Side-chain changes in a nanobody designed against a cyanovirin-N domain-containing protein

The target is a cyanovirin-N domain-containing protein from Cordycipitaceae.

Target sequence: MHFTTHLLAALAASAGAVSASAQCSNFLGSCSGMELRFLGDNGGEPWLHANGGCGDNNGGKSYGFFDLNSKFTNHNGNLAQSDEGGFGHSCRNIRYENGVLTAECGDNNGGTPTTSINLNEYICNINGQLECF

Starting nanobody, numbered sequentially along the chain: QVQLQESGGGSVQAGGSLTLSCAASGYTPSIYVMGWFRQAPGKENEGVAAILLKYNFTTYADSVKGRFTISRDNAKDTVYLRMNSLKPEDTAIYYCASVVYDPRTGRNYRYWGQGTQVTVSS

This is the structural model for those sequences.
Amino acid sequence: MHFTTHLLAALAASAGAVSASAQCSNFLGSCSGMELRFLGDNGGEPWLHANGGCGDNNGGKSYGFFDLNSKFTNHNGNLAQSDEGGFGHSCRNIRYENGVLTAECGDNNGGTPTTSINLNEYICNINGQLECF
Amino acid sequence: QVQLQESGGGSVQAGGSLTLSCAASGYTPSIYVMGWFRQAPGKENEGVAAILLKYNFTTYADSVKGRFTISRDNAKDTVYLRMNSLKPEDTAIYYCASVVYDPRTGRNYRYWGQGTQVTVSS
Repeated sequence: MHFTTHLLAALAASAGAVSASAQCSNFLGSCSGMELRFLGDNGGEPWLHANGGCGDNNGGKSYGFFDLNSKFTNHNGNLAQSDEGGFGHSCRNIRYENGVLTAECGDNNGGTPTTSINLNEYICNINGQLECF
Repeated sequence: QVQLQESGGGSVQAGGSLTLSCAASGYTPSIYVMGWFRQAPGKENEGVAAILLKYNFTTYADSVKGRFTISRDNAKDTVYLRMNSLKPEDTAIYYCASVVYDPRTGRNYRYWGQGTQVTVSS
């Protein structure tokens, strides 16, 4: 019994182990039933959902939701991780398979090249919740 | 701060129904997920159902699919868990939980209610 005490303060969560460069990665190691969902009007916004749940610190599962448009962007036809976000507004045929996000994204030359990014390098499971930092 | 208040627990015979309520108060505009967890004596805590509030998108544990329904009251920060076809295995303390995004840290935080007992007798 120790989780509540060290989580009550940001400095407690940083008990020396986690740094600004700590890899937020490998959600596939503890989440299952991963799917891409389009939610809302006008074709919907792209969300990652763990329909099989993500493991938590108590040996149980929590359901993870992640707004892909908040943390991934289109840089001239290339998907990239960025807090700018917004890739879903300039990409089409957005699809997901085994951790890899693929889309056709507009570039500065009027083209829409196919581009991919491995989400498992950028997204992690923190106590049952999907995060990207 | 978010405060969560559960109600609607109780005892019921197998095959019966109950509806749990969870009312949220405090800084509720920041809540984007609400859900239900349960813990039986000697067992780990497990997620039962969750709703992504912006889109009313719901998800369920496999053990309750088709029997339980999570819903919300759009005019209030209240979610419900309607539990049908209850089994003795559903006996547990049920906890409401909410997830709040904190833009200062870029992280999500989970808040818990006090729990409400559900007992299903055979």

All structures and binding effects described here are computed, and however reasonable they look, none has been measured.

1. The first design combines Val33Leu in CDR1 with Arg107Tyr and Arg110Leu in CDR3, and is predicted to impair binding severely. Leu33 and Tyr107 keep their predecessors' contacts with target Phe65 and Phe133, respectively. Leu110, however, cannot form the hydrogen bond that arginine makes to target Ser62. The nanobody shifts, and its Thr59 loses its packing against target His49 and its bond to Asn51. Lost polar anchoring may contribute, and the starting sequence remains the baseline.

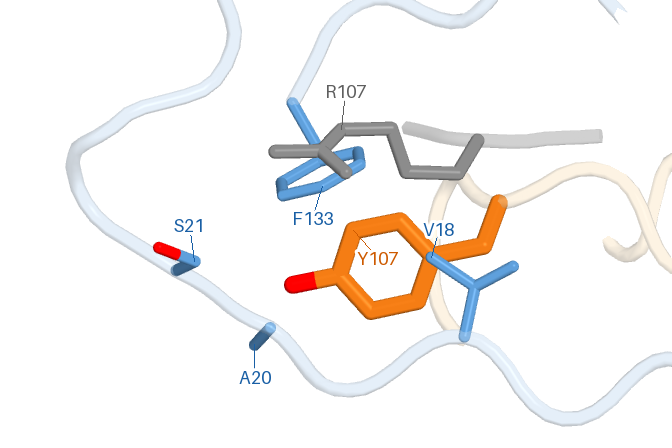
Arg107Tyr near target Ser21 and Phe133, with the old binder laid onto the new pose, the old side chain in gray, the new one in orange and target residues in blue. Dashes in these pictures mark polar contacts in a single prediction; a bond that most other predictions lack is treated as absent in the text.

2. Tyr32Lys in CDR1 and Ala50Glu in CDR2 are together predicted to improve binding. Tyr32 has no stable partner, whereas the lysine lies against target Trp47, an aromatic surface suited to its long aliphatic stem. Ala50 only grazes target Phe65, while the glutamate rests against target Tyr63 and hydrogen-bonds to its backbone. Framework Gly47 also gains a backbone bond to that tyrosine. Either swap could explain the gain, and both enter the baseline.

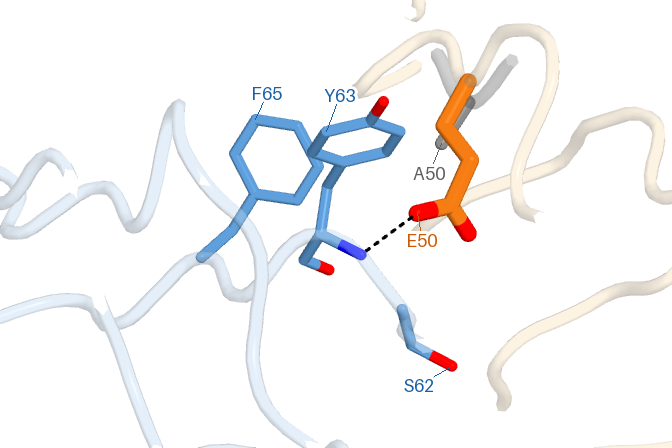
Ala50Glu beside target Ser62, Tyr63 and Phe65.

3. With Tyr55Asp in CDR2 and Tyr111Phe in CDR3, binding is predicted to be greatly impaired. No reliable pose emerges. In the baseline, Tyr111 makes no lasting contact, but Tyr55 covers target Leu39, Gly40 and Trp47. A short, charged aspartate is a poor match for this largely nonpolar patch, making it the likelier cause. Neither swap is kept.

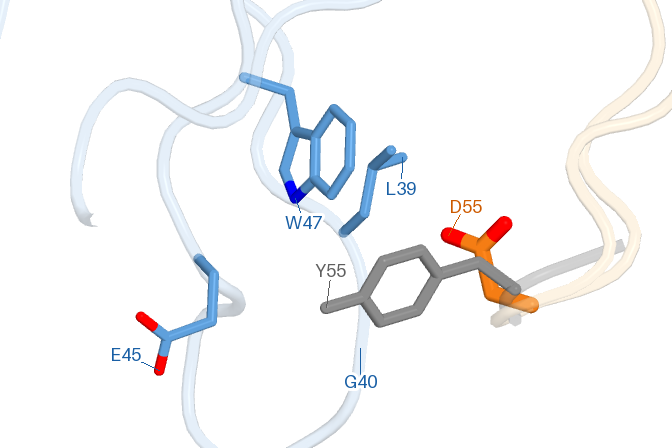
Tyr55Asp near target Leu39, Gly40 and Trp47, with the variant laid onto the earlier pose.

4. Pairing Val33Gln with Thr58Pro in CDR2 is predicted to improve binding. Position 33 exchanges packing on target Phe65 for a hydrogen bond to the backbone of target Tyr63, which valine's side chain cannot make. Position 58 has no steady partner before or after, so any effect of proline is probably conformational. The pose shifts, bringing binder Thr59 against target Asn51, while Lys32 leaves target Trp47, and Glu50's packing and Ala61's backbone bond with target Tyr63 disappear. Despite these losses, the pair joins the baseline.

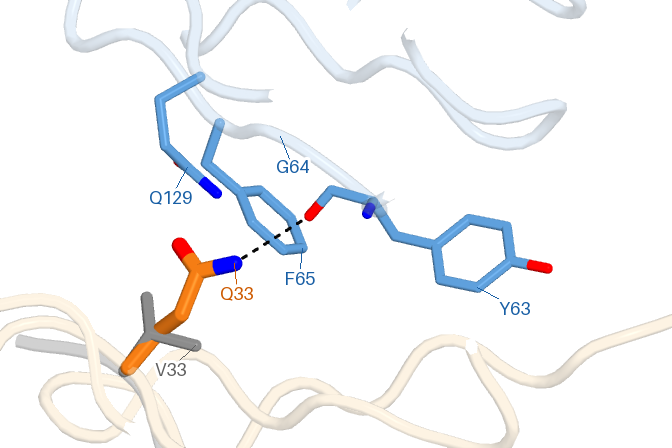
Val33Gln beside target Tyr63, Gly64 and Phe65.

5. A large predicted impairment of binding follows Thr59Ile in CDR2 and Val99Arg in CDR3. Isoleucine packs among target His49, Tyr63 and Phe65 but lacks the hydroxyl that bonds threonine to His49. Arg99 retains valine's contact with target Gln129 and adds hydrogen bonds to it and to the backbone of Phe65 and Leu130. Meanwhile, binder Lys32 loses a bond to the Phe65 backbone, and Arg107 its salt bridge to target Glu131. The new bonds seem not to repay those displaced, and the baseline stands.

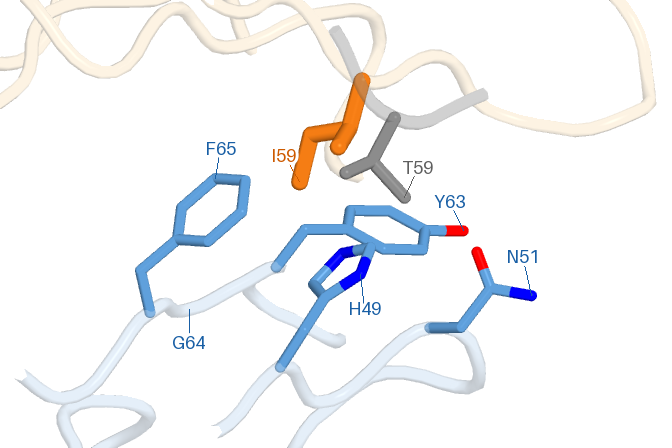
Thr59Ile among target His49, Asn51, Tyr63 and Phe65.

6. Two CDR2 swaps, Glu50Tyr and Phe57Tyr, are predicted to impair binding markedly. Tyr50 packs against target Ser62 and Tyr63, bonding to the serine in place of the Tyr63 backbone. Tyr57 hydrogen-bonds to target Arg37 and stays on Leu39 and Phe65, but gives up phenylalanine's packing against Arg37 and His49. Binder Lys32 and Gln33 both lose their bonds to the target backbone, suggesting that the added bulk unsettles CDR1. Both swaps are dropped.

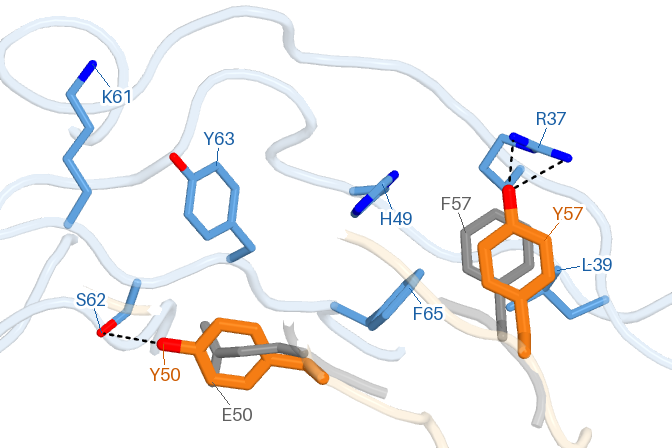
Phe57Tyr and Glu50Tyr with target Arg37, Leu39, His49, Ser62, Tyr63 and Phe65.

7. Combining Gln33Arg with Glu50Tyr is predicted to impair binding heavily. Both original residues hydrogen-bond to the backbone of target Tyr63, and their larger replacements may crowd that stretch. Without a dependable pose, this remains conjecture. The baseline is unchanged.

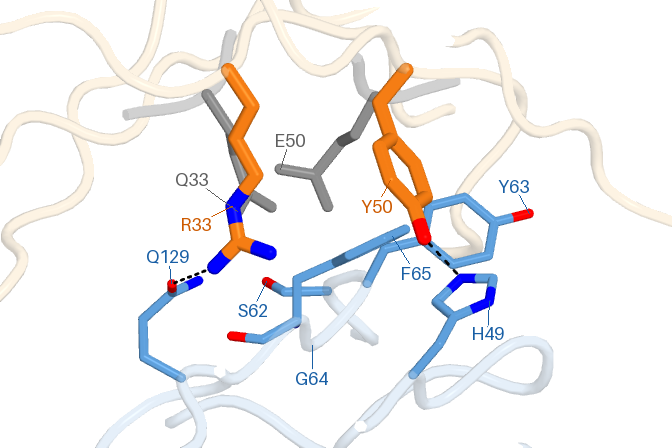
Gln33Arg and Glu50Tyr near target Ser62, Tyr63, Gly64 and Phe65.

8. For Tyr55Leu with Thr59Ile, the prediction is sharply impaired binding. The complex cannot be placed with confidence. Leucine is nonpolar but lacks the flat ring that spans target Leu39, Gly40 and Trp47, and isoleucine again removes the hydroxyl that bonds to target His49. Hydrophobicity alone seems insufficient, and neither swap is retained.

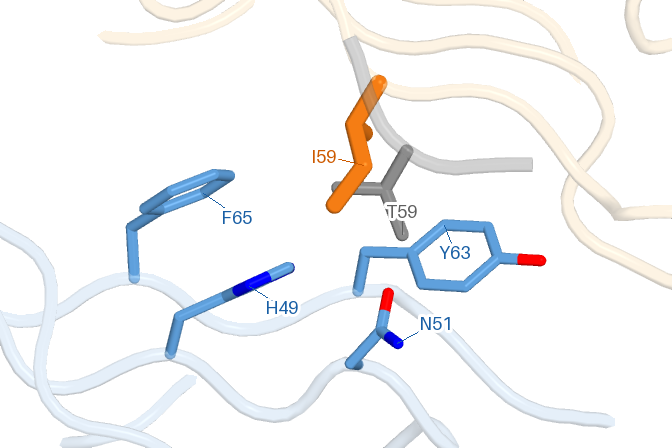
Thr59Ile near target His49, Asn51, Tyr63 and Phe65.

9. Tyr55Met and Arg107Glu together are predicted to impair binding substantially. Methionine still reaches target Leu39 and Trp47 but misses Gly40. The charge reversal at 107 removes the salt bridge to target Glu131 and the packing on Phe133, leaving the glutamate against target His6. Neighbouring binder Asn108 also loses its backbone bond to Glu131. Repulsion between the acidic side chains plausibly dislodges this part of CDR3, and the baseline is kept.

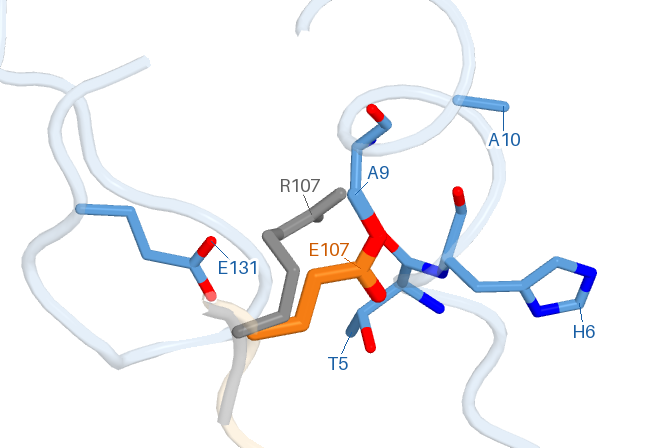
Arg107Glu with target His6 and Glu131, the old binder laid onto the new pose.

10. The CDR2 swaps Glu50Met, Leu52Ala and Phe57Leu are predicted to impair binding severely. No credible pose results. In the baseline, Leu52 contacts target Trp47 and Phe65, while Phe57 lies across Arg37, Leu39, His49 and Phe65. Shrinking both probably hollows out this nonpolar cluster, and methionine cannot reproduce glutamate's bond to the target Tyr63 backbone. All three are discarded.

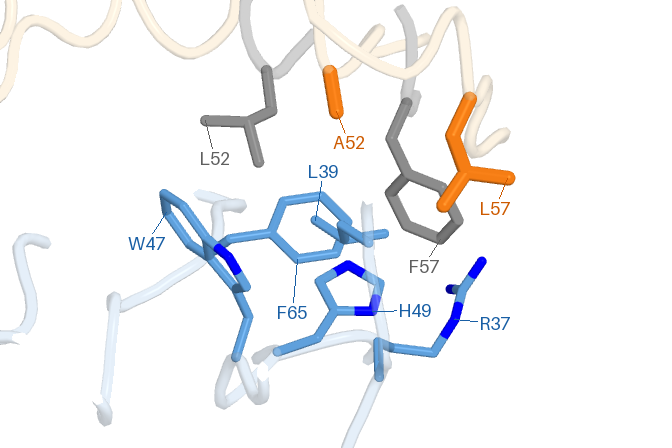
Phe57Leu and Leu52Ala near target Arg37, Leu39, Trp47, His49 and Phe65.

11. Glu50Ala and Asn56Gly in CDR2, with Arg104Ser in CDR3, are predicted to improve binding. The restored alanine only brushes target Tyr63, so glutamate's backbone bond is evidently dispensable here. Positions 56 and 104 have no persistent contacts in either form. Elsewhere, binder Lys32 returns to target Trp47, Gln33 bonds to the backbone of target Phe65, and Thr59 trades packing on Asn51 for Phe65. The loops may settle better, but the contacts do not identify the responsible swap. This design becomes the baseline.

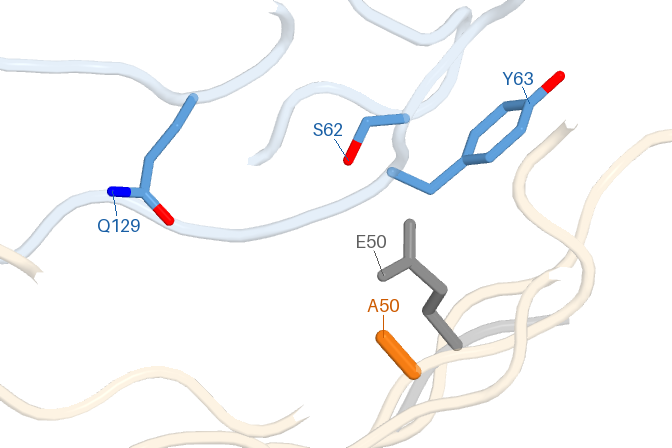
Glu50Ala near target Ser62, Tyr63 and Gln129.

12. Binding is predicted to be strongly impaired by Gln33Asn, Leu52Ile and Arg110Thr. The pose is left uncertain. Shorter side chains may fail to reach the target Phe65 backbone from position 33, or target Ser62 and Gln129 from position 110. Isoleucine also branches nearer the backbone than leucine and may fit differently against target Trp47 and Phe65. None is carried forward.

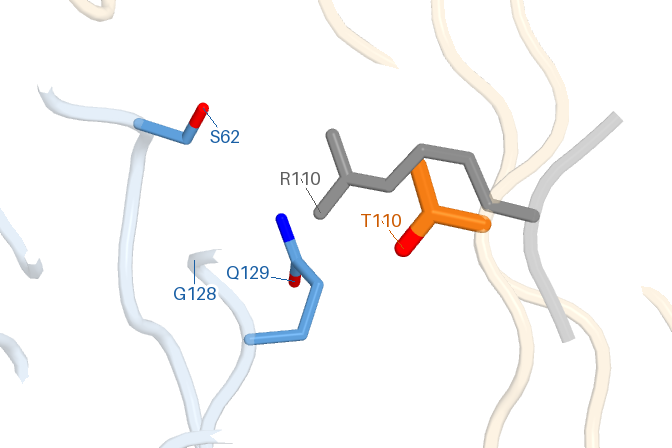
Arg110Thr near target Ser62, Gly128 and Gln129.

13. Introducing Ala50Met with Tyr55Arg is predicted to impair binding greatly. No convincing complex is obtained. Methionine adds bulk where alanine just skims target Tyr63, and arginine puts a flexible, charged chain on the Leu39, Gly40 and Trp47 patch of the target. Either could be responsible, and the baseline holds.

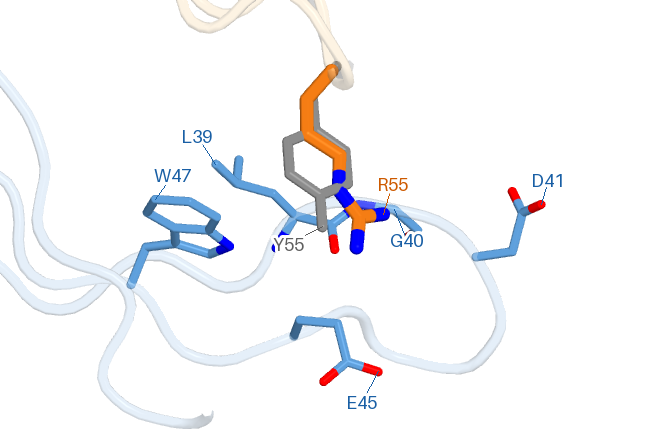
Tyr55Arg near target Leu39, Gly40, Glu45 and Trp47, with the variant laid onto the earlier pose.

14. Leu52Trp with Arg107Tyr gives a large predicted impairment of binding. This design also lacks a trustworthy pose. Tryptophan may be too large for leucine's place against target Trp47 and Phe65, and tyrosine cannot form the salt bridge to target Glu131. Both swaps are set aside.

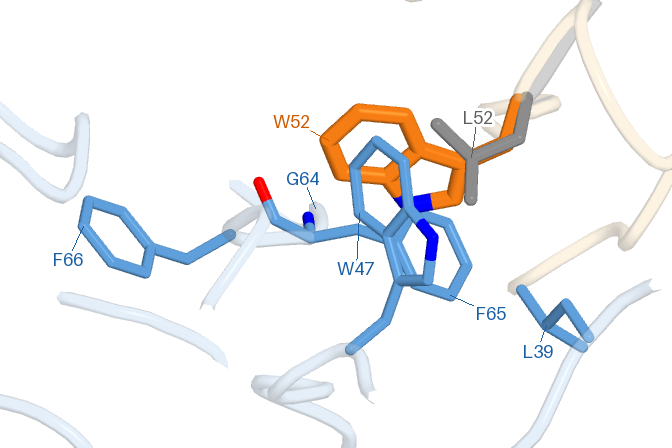
Leu52Trp near target Leu39, Trp47 and Phe65, with the variant laid onto the earlier pose.

15. In CDR3, Tyr101Glu and Arg110Gly are predicted to impair binding considerably. Tyr101 only lightly contacts target Lys71, and glutamate finds no stable partner. Glycine forfeits arginine's bonds to target Ser62 and Gln129. As the nanobody shifts, Lys32 leaves target Trp47, Gln33 loses its bond to Phe65, and Gly106 loses its backbone bond to Lys71. Arg110 may therefore help fix the overall orientation. The baseline is retained.

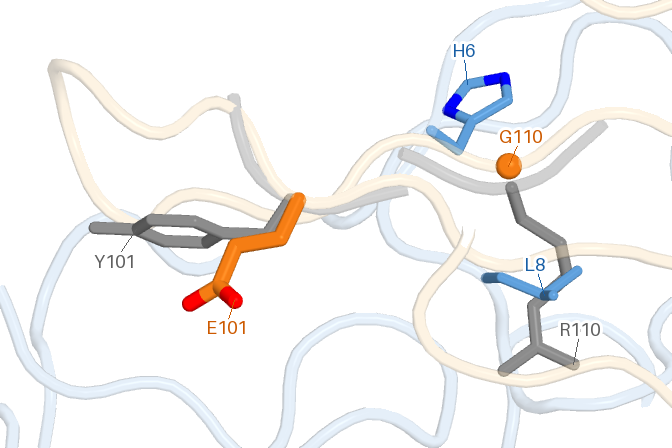
Arg110Gly and Tyr101Glu with target His6 and Leu8, the old binder laid onto the new pose.

The best design overall is design 11, carrying Tyr32Lys, Val33Gln, Asn56Gly, Thr58Pro and Arg104Ser. Its interface is confidently modelled, and it is predicted to bind far better than the starting nanobody.

Final sequence: QVQLQESGGGSVQAGGSLTLSCAASGYTPSIKQMGWFRQAPGKENEGVAAILLKYGFPTYADSVKGRFTISRDNAKDTVYLRMNSLKPEDTAIYYCASVVYDPSTGRNYRYWGQGTQVTVSS

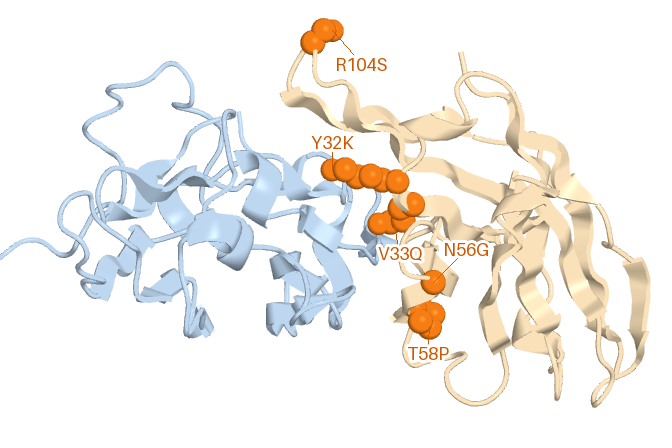
The whole final complex, with the target pale blue, the binder pale orange and side chains differing from the start as orange spheres.

Because every design changes several residues, preferences at single positions are inferences. The predictions favor covering the target's Leu39, Trp47 and Phe65 surface with a medium-sized aliphatic side chain and aromatic rings, supplied by binder Leu52, Tyr55 and Phe57. Around this cluster, they favor Lys32 against target Trp47, Gln33 with enough reach to bond to the target backbone, and the Thr59 hydroxyl at target His49. In CDR3, they favor a positive charge at 107 for target Glu131 and a long hydrogen-bond donor at 110 for target Ser62 and Gln129. Binder Asn108 at target Glu131 and framework Phe37 and Gly47 at target Ser62 and Lys61 also contribute contacts, though they are never varied.

Position 50 accommodates alanine or glutamate, whereas every design with tyrosine or methionine there fares poorly. The predictions also argue against resizing or reshaping Leu52, altering the rings at 55 and 57, removing the hydroxyl at 59, or replacing the arginines at 107 and 110, even when the replacement brings new contacts of its own.